The target was ThiS from Bacteroidota, a small sulfur carrier protein of thiamine biosynthesis. The site was a largely hydrophobic face of its beta sheet, bordered by polar loops.

Target sequence: MHVIVNQQAMELPDSASVPDLLSALQINSIKGIALAVNDQIVRREHWNDFRFSSNDNILIIKATQGG

Starting nanobody: QVQLVESGGGLVQAGGSLRLSCAASGRKVSIKFAGWFRQAPGKEREIVGAIMGRSGSPYYADSVRGRVTISRDYAQNTVYLQMNSLKPEDTAVYYCAAVTKSKSPKSGGKHMKFYWGQGTQVTVSS

Here is the predicted structure of the unmutated complex.
Amino acid sequence: MHVIVNQQAMELPDSASVPDLLSALQINSIKGIALAVNDQIVRREHWNDFRFSSNDNILIIKATQGG
Amino acid sequence: QVQLVESGGGLVQAGGSLRLSCAASGRKVSIKFAGWFRQAPGKEREIVGAIMGRSGSPYYADSVRGRVTISRDYAQNTVYLQMNSLKPEDTAVYYCAAVTKSKSPKSGGKHMKFYWGQGTQVTVSS
Repeated sequence: MHVIVNQQAMELPDSASVPDLLSALQINSIKGIALAVNDQIVRREHWNDFRFSSNDNILIIKATQGG
Repeated sequence: QVQLVESGGGLVQAGGSLRLSCAASGRKVSIKFAGWFRQAPGKEREIVGAIMGRSGSPYYADSVRGRVTISRDYAQNTVYLQMNSLKPEDTAVYYCAAVTKSKSPKSGGKHMKFYWGQGTQVTVSS
């Protein structure tokens, strides 16, 4: 299925989970990450149960240095 | 250029309260996401809480749930983090982060830019 991650199109498996997304992005540290889907923050406690839908607009905010 | 400036940190005794502020300075922008992160010495930076634009439904990490409140003043482009019942474990540098919607011309159209503040120290003594 097609989703948009930080304004870039991306392919995910059907019914992909948040861990599936993070694995596809090769993100290993989750403590410094905020996730929003269609302008709604997805709570950390729901990451394992949340499933993406086609054309979801996904925002990942990862703790990085400025610049 | 937009800059985020945190303030309100300091030394407080356990059980005390602090209110952190994150003001966006520079040109006026529409803030889509605002969040607070913290980094204790020797640890990874972690999320504390966040709020999305019009939803008003804030998120809080389990370690602070029930003790913090995040809010926004849209007129002042400021995000607040009210922290109560502070514990020594809350000692960290607190950073605000924001994602904005760009008003700039058409390159990519819907540009979102992320910004981080320089951090404000919070120290909770026992």

All structures and outcomes here were computed, and none was measured in an assay. Numbering runs sequentially along each chain, without an antibody scheme.

Initially, the binder's Phe33, Phe37 and Val99 rested on target Ile61, while its CDR2 covered target Ile41. Each variant was compared with the baseline, the best design up to that point.

The opening variant combined p.Phe33Ile in CDR1 with p.Ser55Asn in CDR2, and predicted binding was weaker. Phe33 had lain against target Ala34 and Ile61, while Ser55 grazed target Asp39 and Gln40. No reliable pose emerged, so neither swap could be singled out.

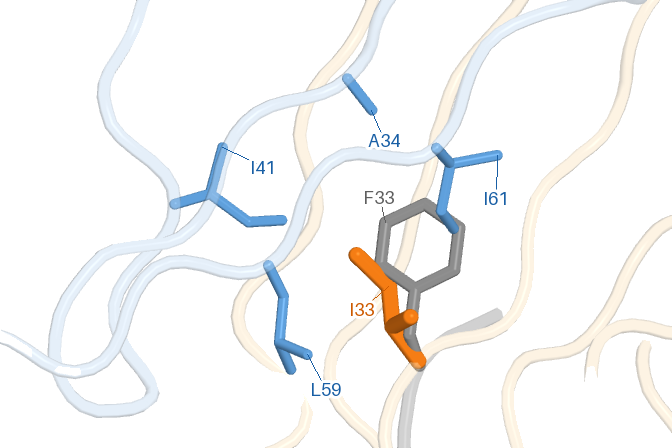
The p.Phe33Ile swap near target Ala34 and Ile61, with the old side chain gray, the new one orange and target residues blue. Here and below, any dashes link polar atoms that lie close in one sampled model; the text goes by what most predictions agree on, which may be fewer bonds.

With p.Ala50Gly in CDR2 and p.Met112Ser in CDR3, the modelled interface deteriorated. Ala50 had only brushed target Ile41, but Met112 had leaned on target Gln7 and Leu59. Both swaps removed nonpolar bulk, perhaps explaining why the binder could not be placed confidently.

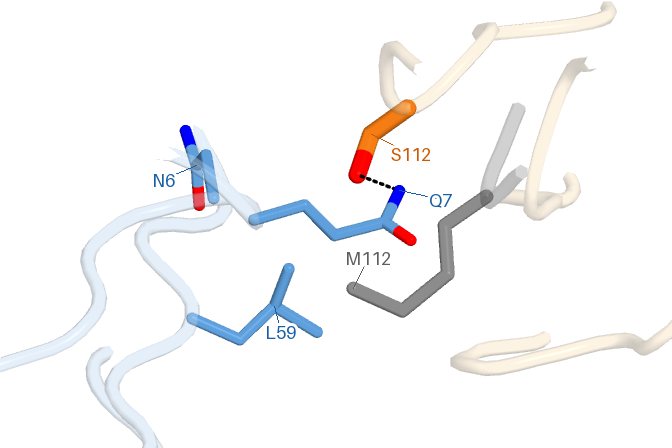
The p.Met112Ser swap beside target Gln7 and Leu59.

Next came p.Phe33Met and, in CDR3, p.Lys110Leu. Predicted binding was stronger, and both entered the baseline. Met33 kept the contacts with target Ala34 and Ile61 and added Ala36 and Leu59, suggesting that a flexible chain suited this patch. Where Lys110 had skimmed target Gln7, Leu110 formed a backbone hydrogen bond. Either swap could have helped.

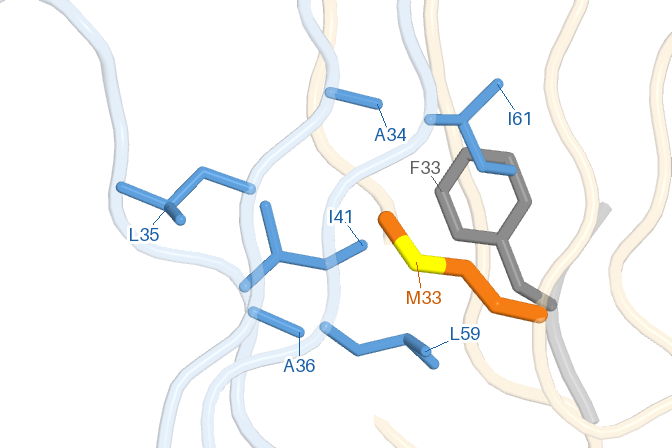
The p.Phe33Met swap among target Ala34, Ala36, Leu59 and Ile61.

Two CDR2 swaps, p.Met52Val and p.Arg54Lys, made predicted binding weaker. Valine retained methionine's contacts with target Ala36, Asp39 and Ile41 and added Gln40, while neither residue at binder position 54 engaged steadily. The binder's Leu110 lost its hydrogen bond, a possible indirect cost.

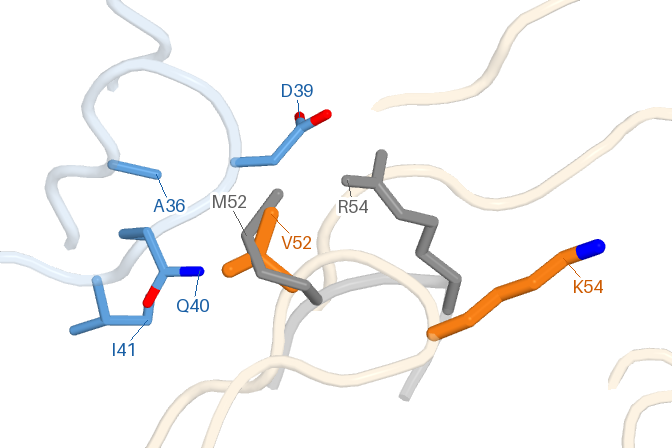
The p.Met52Val and p.Arg54Lys swaps near target Asp39 and Ile41.

Pairing p.Met52Val with p.Val99Leu in CDR3 left the modelled interface essentially unchanged, and the baseline stood. Val52 kept methionine's partners, while Leu99 held target Leu59 and traded Ile61 for Asn6. The binder's framework Phe37 gained target Lys62 and Ala63, but its Lys32 lost a salt bridge to target Asp39, so gains and losses may have cancelled.

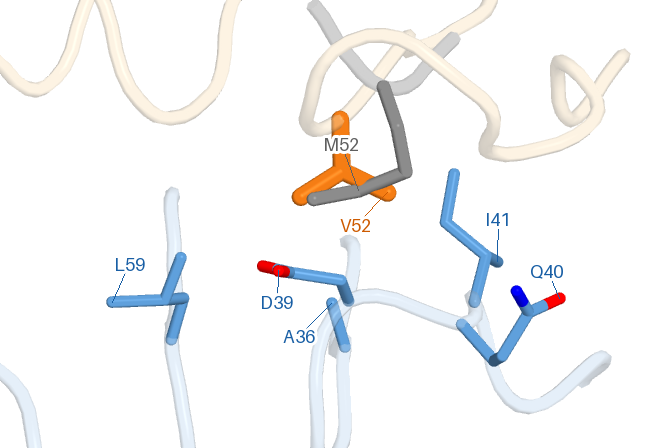
The p.Met52Val swap beside target Ala36, Asp39 and Ile41.

When p.Val99Leu came with p.Pro58Thr in CDR2 and p.Lys101Thr in CDR3, the modelled interface improved, and all three were kept. Leu99 stayed on target Leu59 but left Ile61. Unlike proline, Thr58 lightly touched target Ile41 and Arg43, while binder position 101 still had no steady partner. The Phe37 gains and salt bridge loss recurred, so the contacts did not clearly explain the benefit.

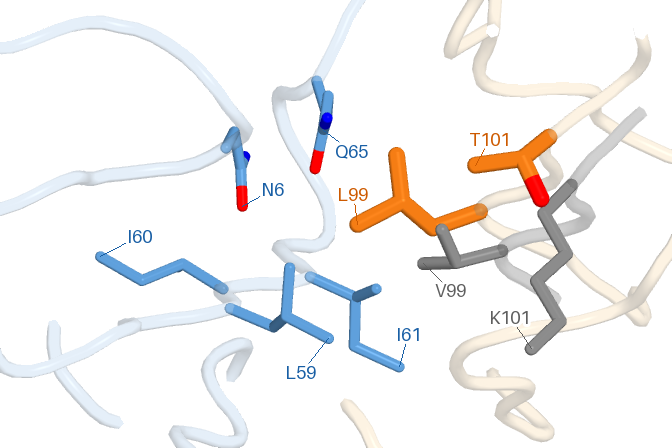
The p.Val99Leu and p.Lys101Thr swaps near target Leu59 and Ile61.

In CDR3, p.Leu99Tyr with p.Phe114Ser made predicted binding much weaker. Tyr99 left target Leu59 for Ile61 and a hydrogen bond to Asn6. Phe114 had covered target Ile61 and Gln65, whereas serine held nothing steadily. The new polar bond apparently could not repay the lost packing.

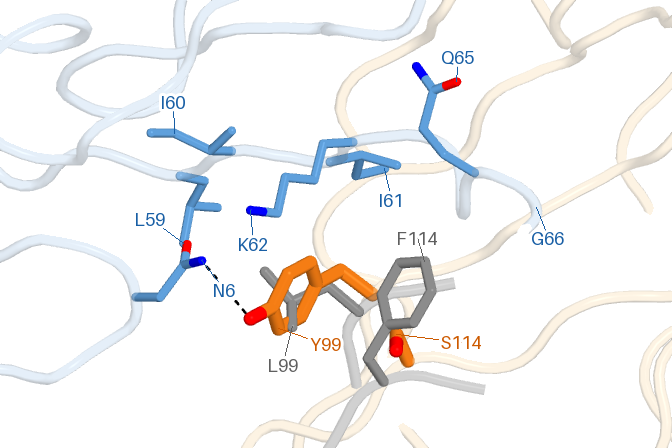
The p.Leu99Tyr and p.Phe114Ser swaps around target Asn6, Leu59, Ile61 and Gln65.

Another variant joined p.Met52Val to p.His111Ile in CDR3, and predicted binding was stronger, so both were carried forward. Val52 kept target Asp39 and Ile41 but gave up Ala36, and Ile111 lost histidine's faint touch on target Gln7. The binder's Met112 also shed contacts, leaving the gain unexplained. The valine had now accompanied a loss, a tie and a gain, so its context evidently mattered.

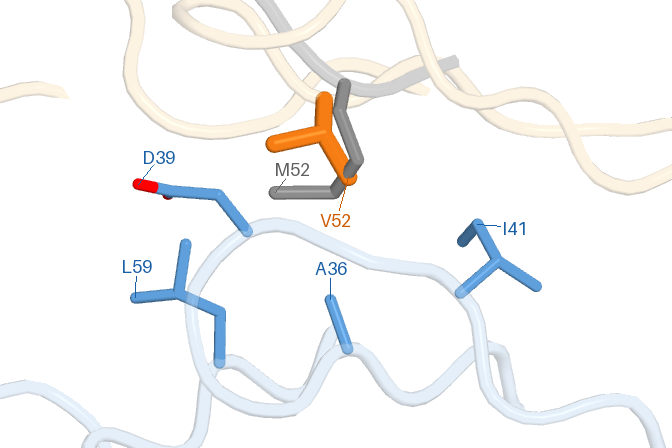
The p.Met52Val swap near target Ala36, Asp39 and Ile41.

After p.Val52Phe and p.Ser57Asp in CDR2, the modelled interface deteriorated sharply. Phe52 left target Ile41 for Ala36 and Leu59, while the binder's Met33 lost Ala36, possibly through crowding. Ser57 had touched target Gln40 and hydrogen-bonded to the Ile41 backbone; aspartate exchanged both for a salt bridge to target Arg43.

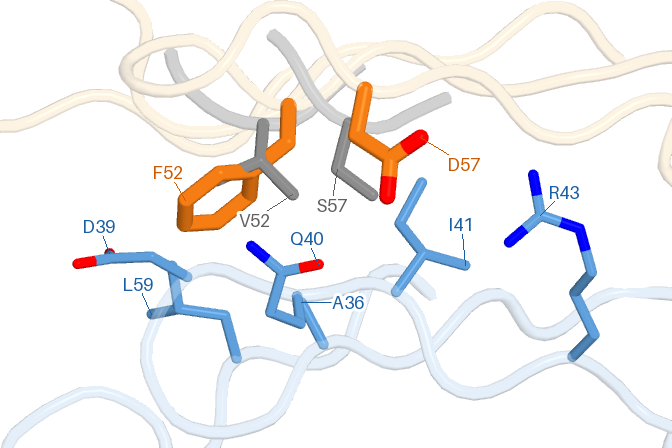
The p.Val52Phe and p.Ser57Asp swaps among target Ala36, Ile41, Arg43 and Leu59.

Predicted binding held about level with p.Arg54Lys and the CDR3 swap p.Lys106Leu, and neither was adopted. Arg54 by now lay against target Asp39, and lysine preserved both that contact and the positive charge. Binder position 106 had no steady partner before or after.

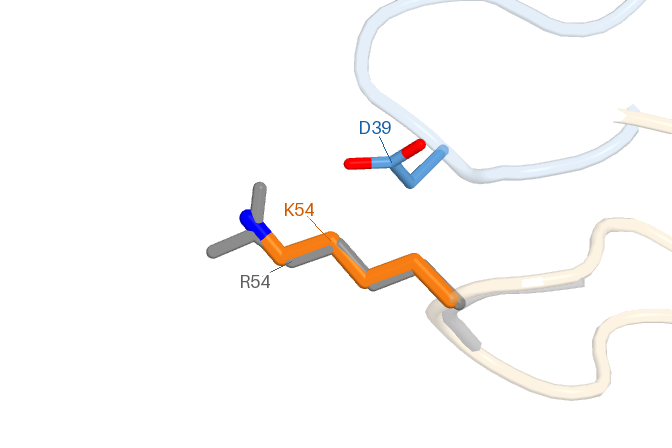
The p.Arg54Lys swap next to target Asp39.

Combining p.Ala34Pro in CDR1 with p.Tyr59His in CDR2 gave far weaker predicted binding. Histidine kept tyrosine's contacts with target Ala34 and Ile41 but lost its hydrogen bond to target Arg44. Proline dropped a marginal contact with target Ile61 and, lacking a backbone NH, may have disturbed the binder's strand.

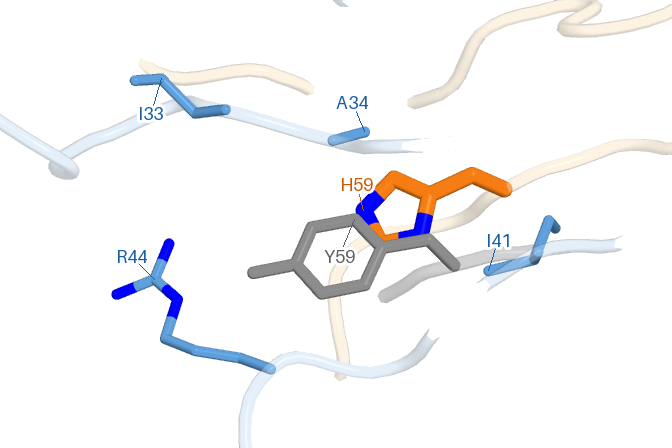
The p.Tyr59His swap near target Ala34, Ile41 and Arg44.

With p.Ala34Leu and p.Ser57Gly, the modelled interface deteriorated badly, leaving no dependable pose. Leucine added bulk where the binder's alanine had scarcely reached target Ile61, and glycine removed the serine side chain beside target Gln40 and Ile41. Either could have been responsible.

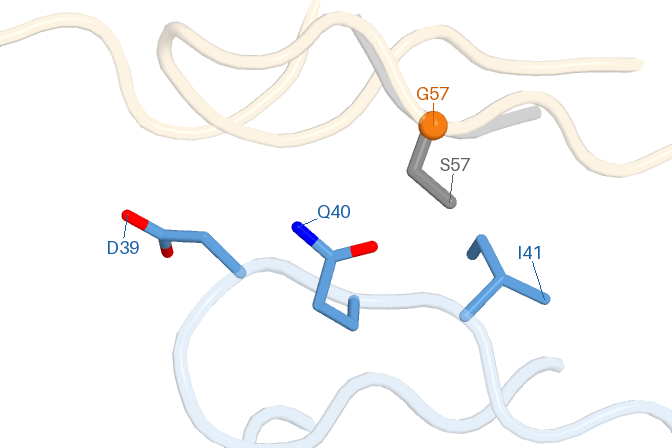
The p.Ser57Gly swap beside target Gln40 and Ile41.

The swaps p.Tyr59Arg, p.Thr101Pro and p.Ile111Met together made predicted binding much weaker, with no trustworthy placement. In the binder's CDR3, Thr101 had only grazed target Gln7, and Ile111 had no steady partner. Arginine, however, replaced a well-engaged ring with a positive charge near target Arg43 and Arg44, a plausible source of repulsion.

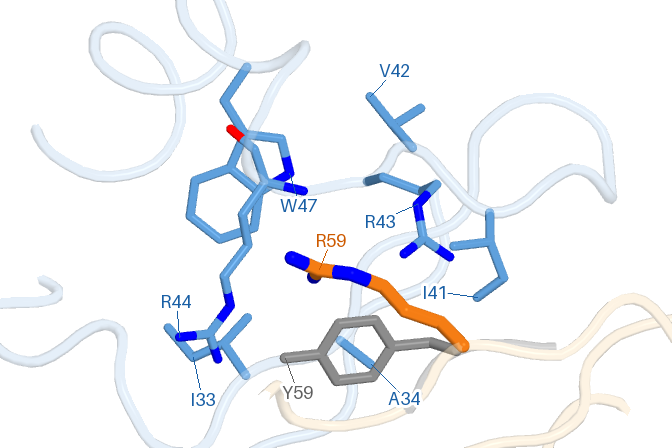
The p.Tyr59Arg swap, laid onto the earlier design's pose, near target Ile41, Arg43 and Arg44.

Under p.Ser57Gly, p.Thr58Asp and p.Thr101His, the modelled interface deteriorated greatly. Asp58 exchanged a faint touch on target Ile41 for a salt bridge and backbone hydrogen bond to Arg43, and His101 lost touch with target Gln7. Gly57 lacked serine's bond to the target's Ile41 backbone, and the binder's Ser55 released target Asp39. The new charge pairing seemed not to compensate.

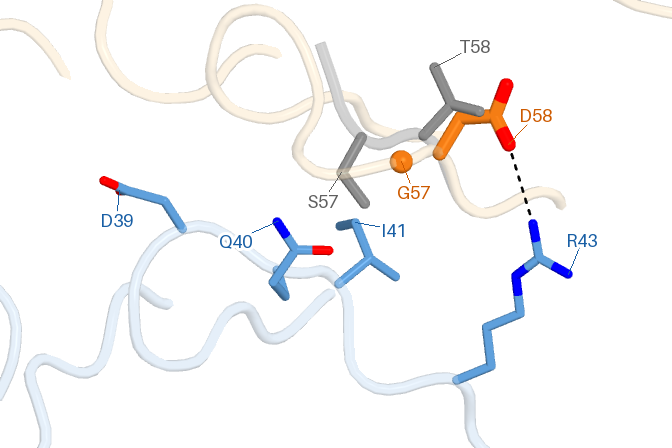
The p.Ser57Gly and p.Thr58Asp swaps along target Asp39, Gln40, Ile41 and Arg43.

Predicted binding was far weaker when p.Tyr59Arg was paired with p.Phe114Trp. The original rings had covered target Ala34 and Ile41, and Ile61 and Gln65, respectively. The resulting pose was too uncertain to assign new contacts.

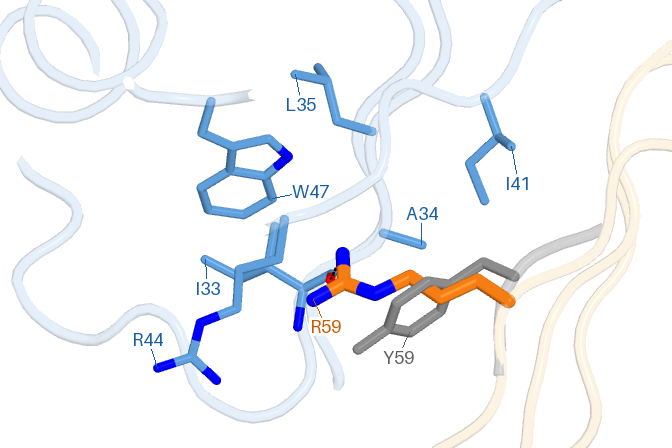
The p.Tyr59Arg swap near target Ala34, Ile41 and Arg44.

With p.Tyr59Phe alongside p.Phe114Trp, predicted binding was weaker than the baseline's. Both new rings kept their predecessors' packing, but phenylalanine lacked the hydroxyl to bond with target Arg44. This variant differed from the previous one only at binder position 59, so the milder loss showed that phenylalanine was better tolerated there than arginine.

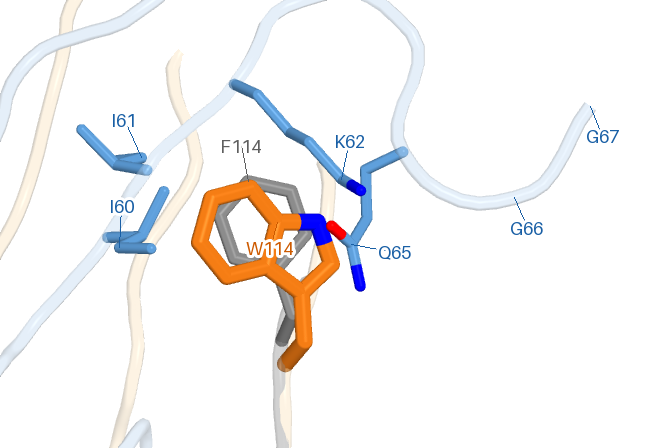
The p.Phe114Trp swap beside target Ile61 and Gln65.

The best design overall carried p.Phe33Met, p.Met52Val, p.Pro58Thr, p.Val99Leu, p.Lys101Thr, p.Lys110Leu and p.His111Ile. Its predicted binding was much stronger than at the start, and its interface was modelled with confidence.

Final sequence: QVQLVESGGGLVQAGGSLRLSCAASGRKVSIKMAGWFRQAPGKEREIVGAIVGRSGSTYYADSVRGRVTISRDYAQNTVYLQMNSLKPEDTAVYYCAALTTSKSPKSGGLIMKFYWGQGTQVTVSS

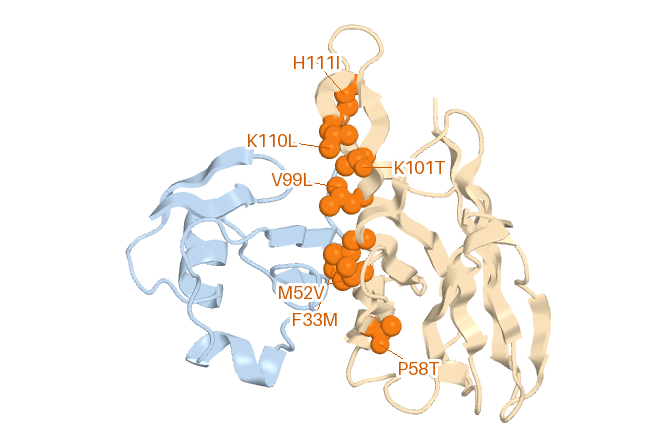
The final complex, with the target pale blue, the binder pale orange and side chains that differ from the start as orange spheres.

What, then, did this target want? Because swaps came in groups, the lessons remain inferences. The predictions favored nonpolar cover over the target's Ala34, Ala36, Leu59 and Ile61, supplied by a flexible Met33, aliphatic Ile47 and Leu99, and aromatic Phe37 and Phe114. The binder's Met112 and Trp116 covered the margins, at target Gln7 and Ala63.

Along the target's Asp39 to Arg44, the predictions favored a compact Val52, small serines at binder positions 55 and 57 for bonding to the target backbone, and Tyr59, which offered both a ring and a hydroxyl. They disfavored variants that put arginine at binder position 59, enlarged Val52 to phenylalanine, replaced the binder's Ala34 with proline or leucine, or shrank Met112 or Phe114 to serine. Salt bridges to target Arg43 did not rescue designs that gave up the Ser57 hydrogen bond.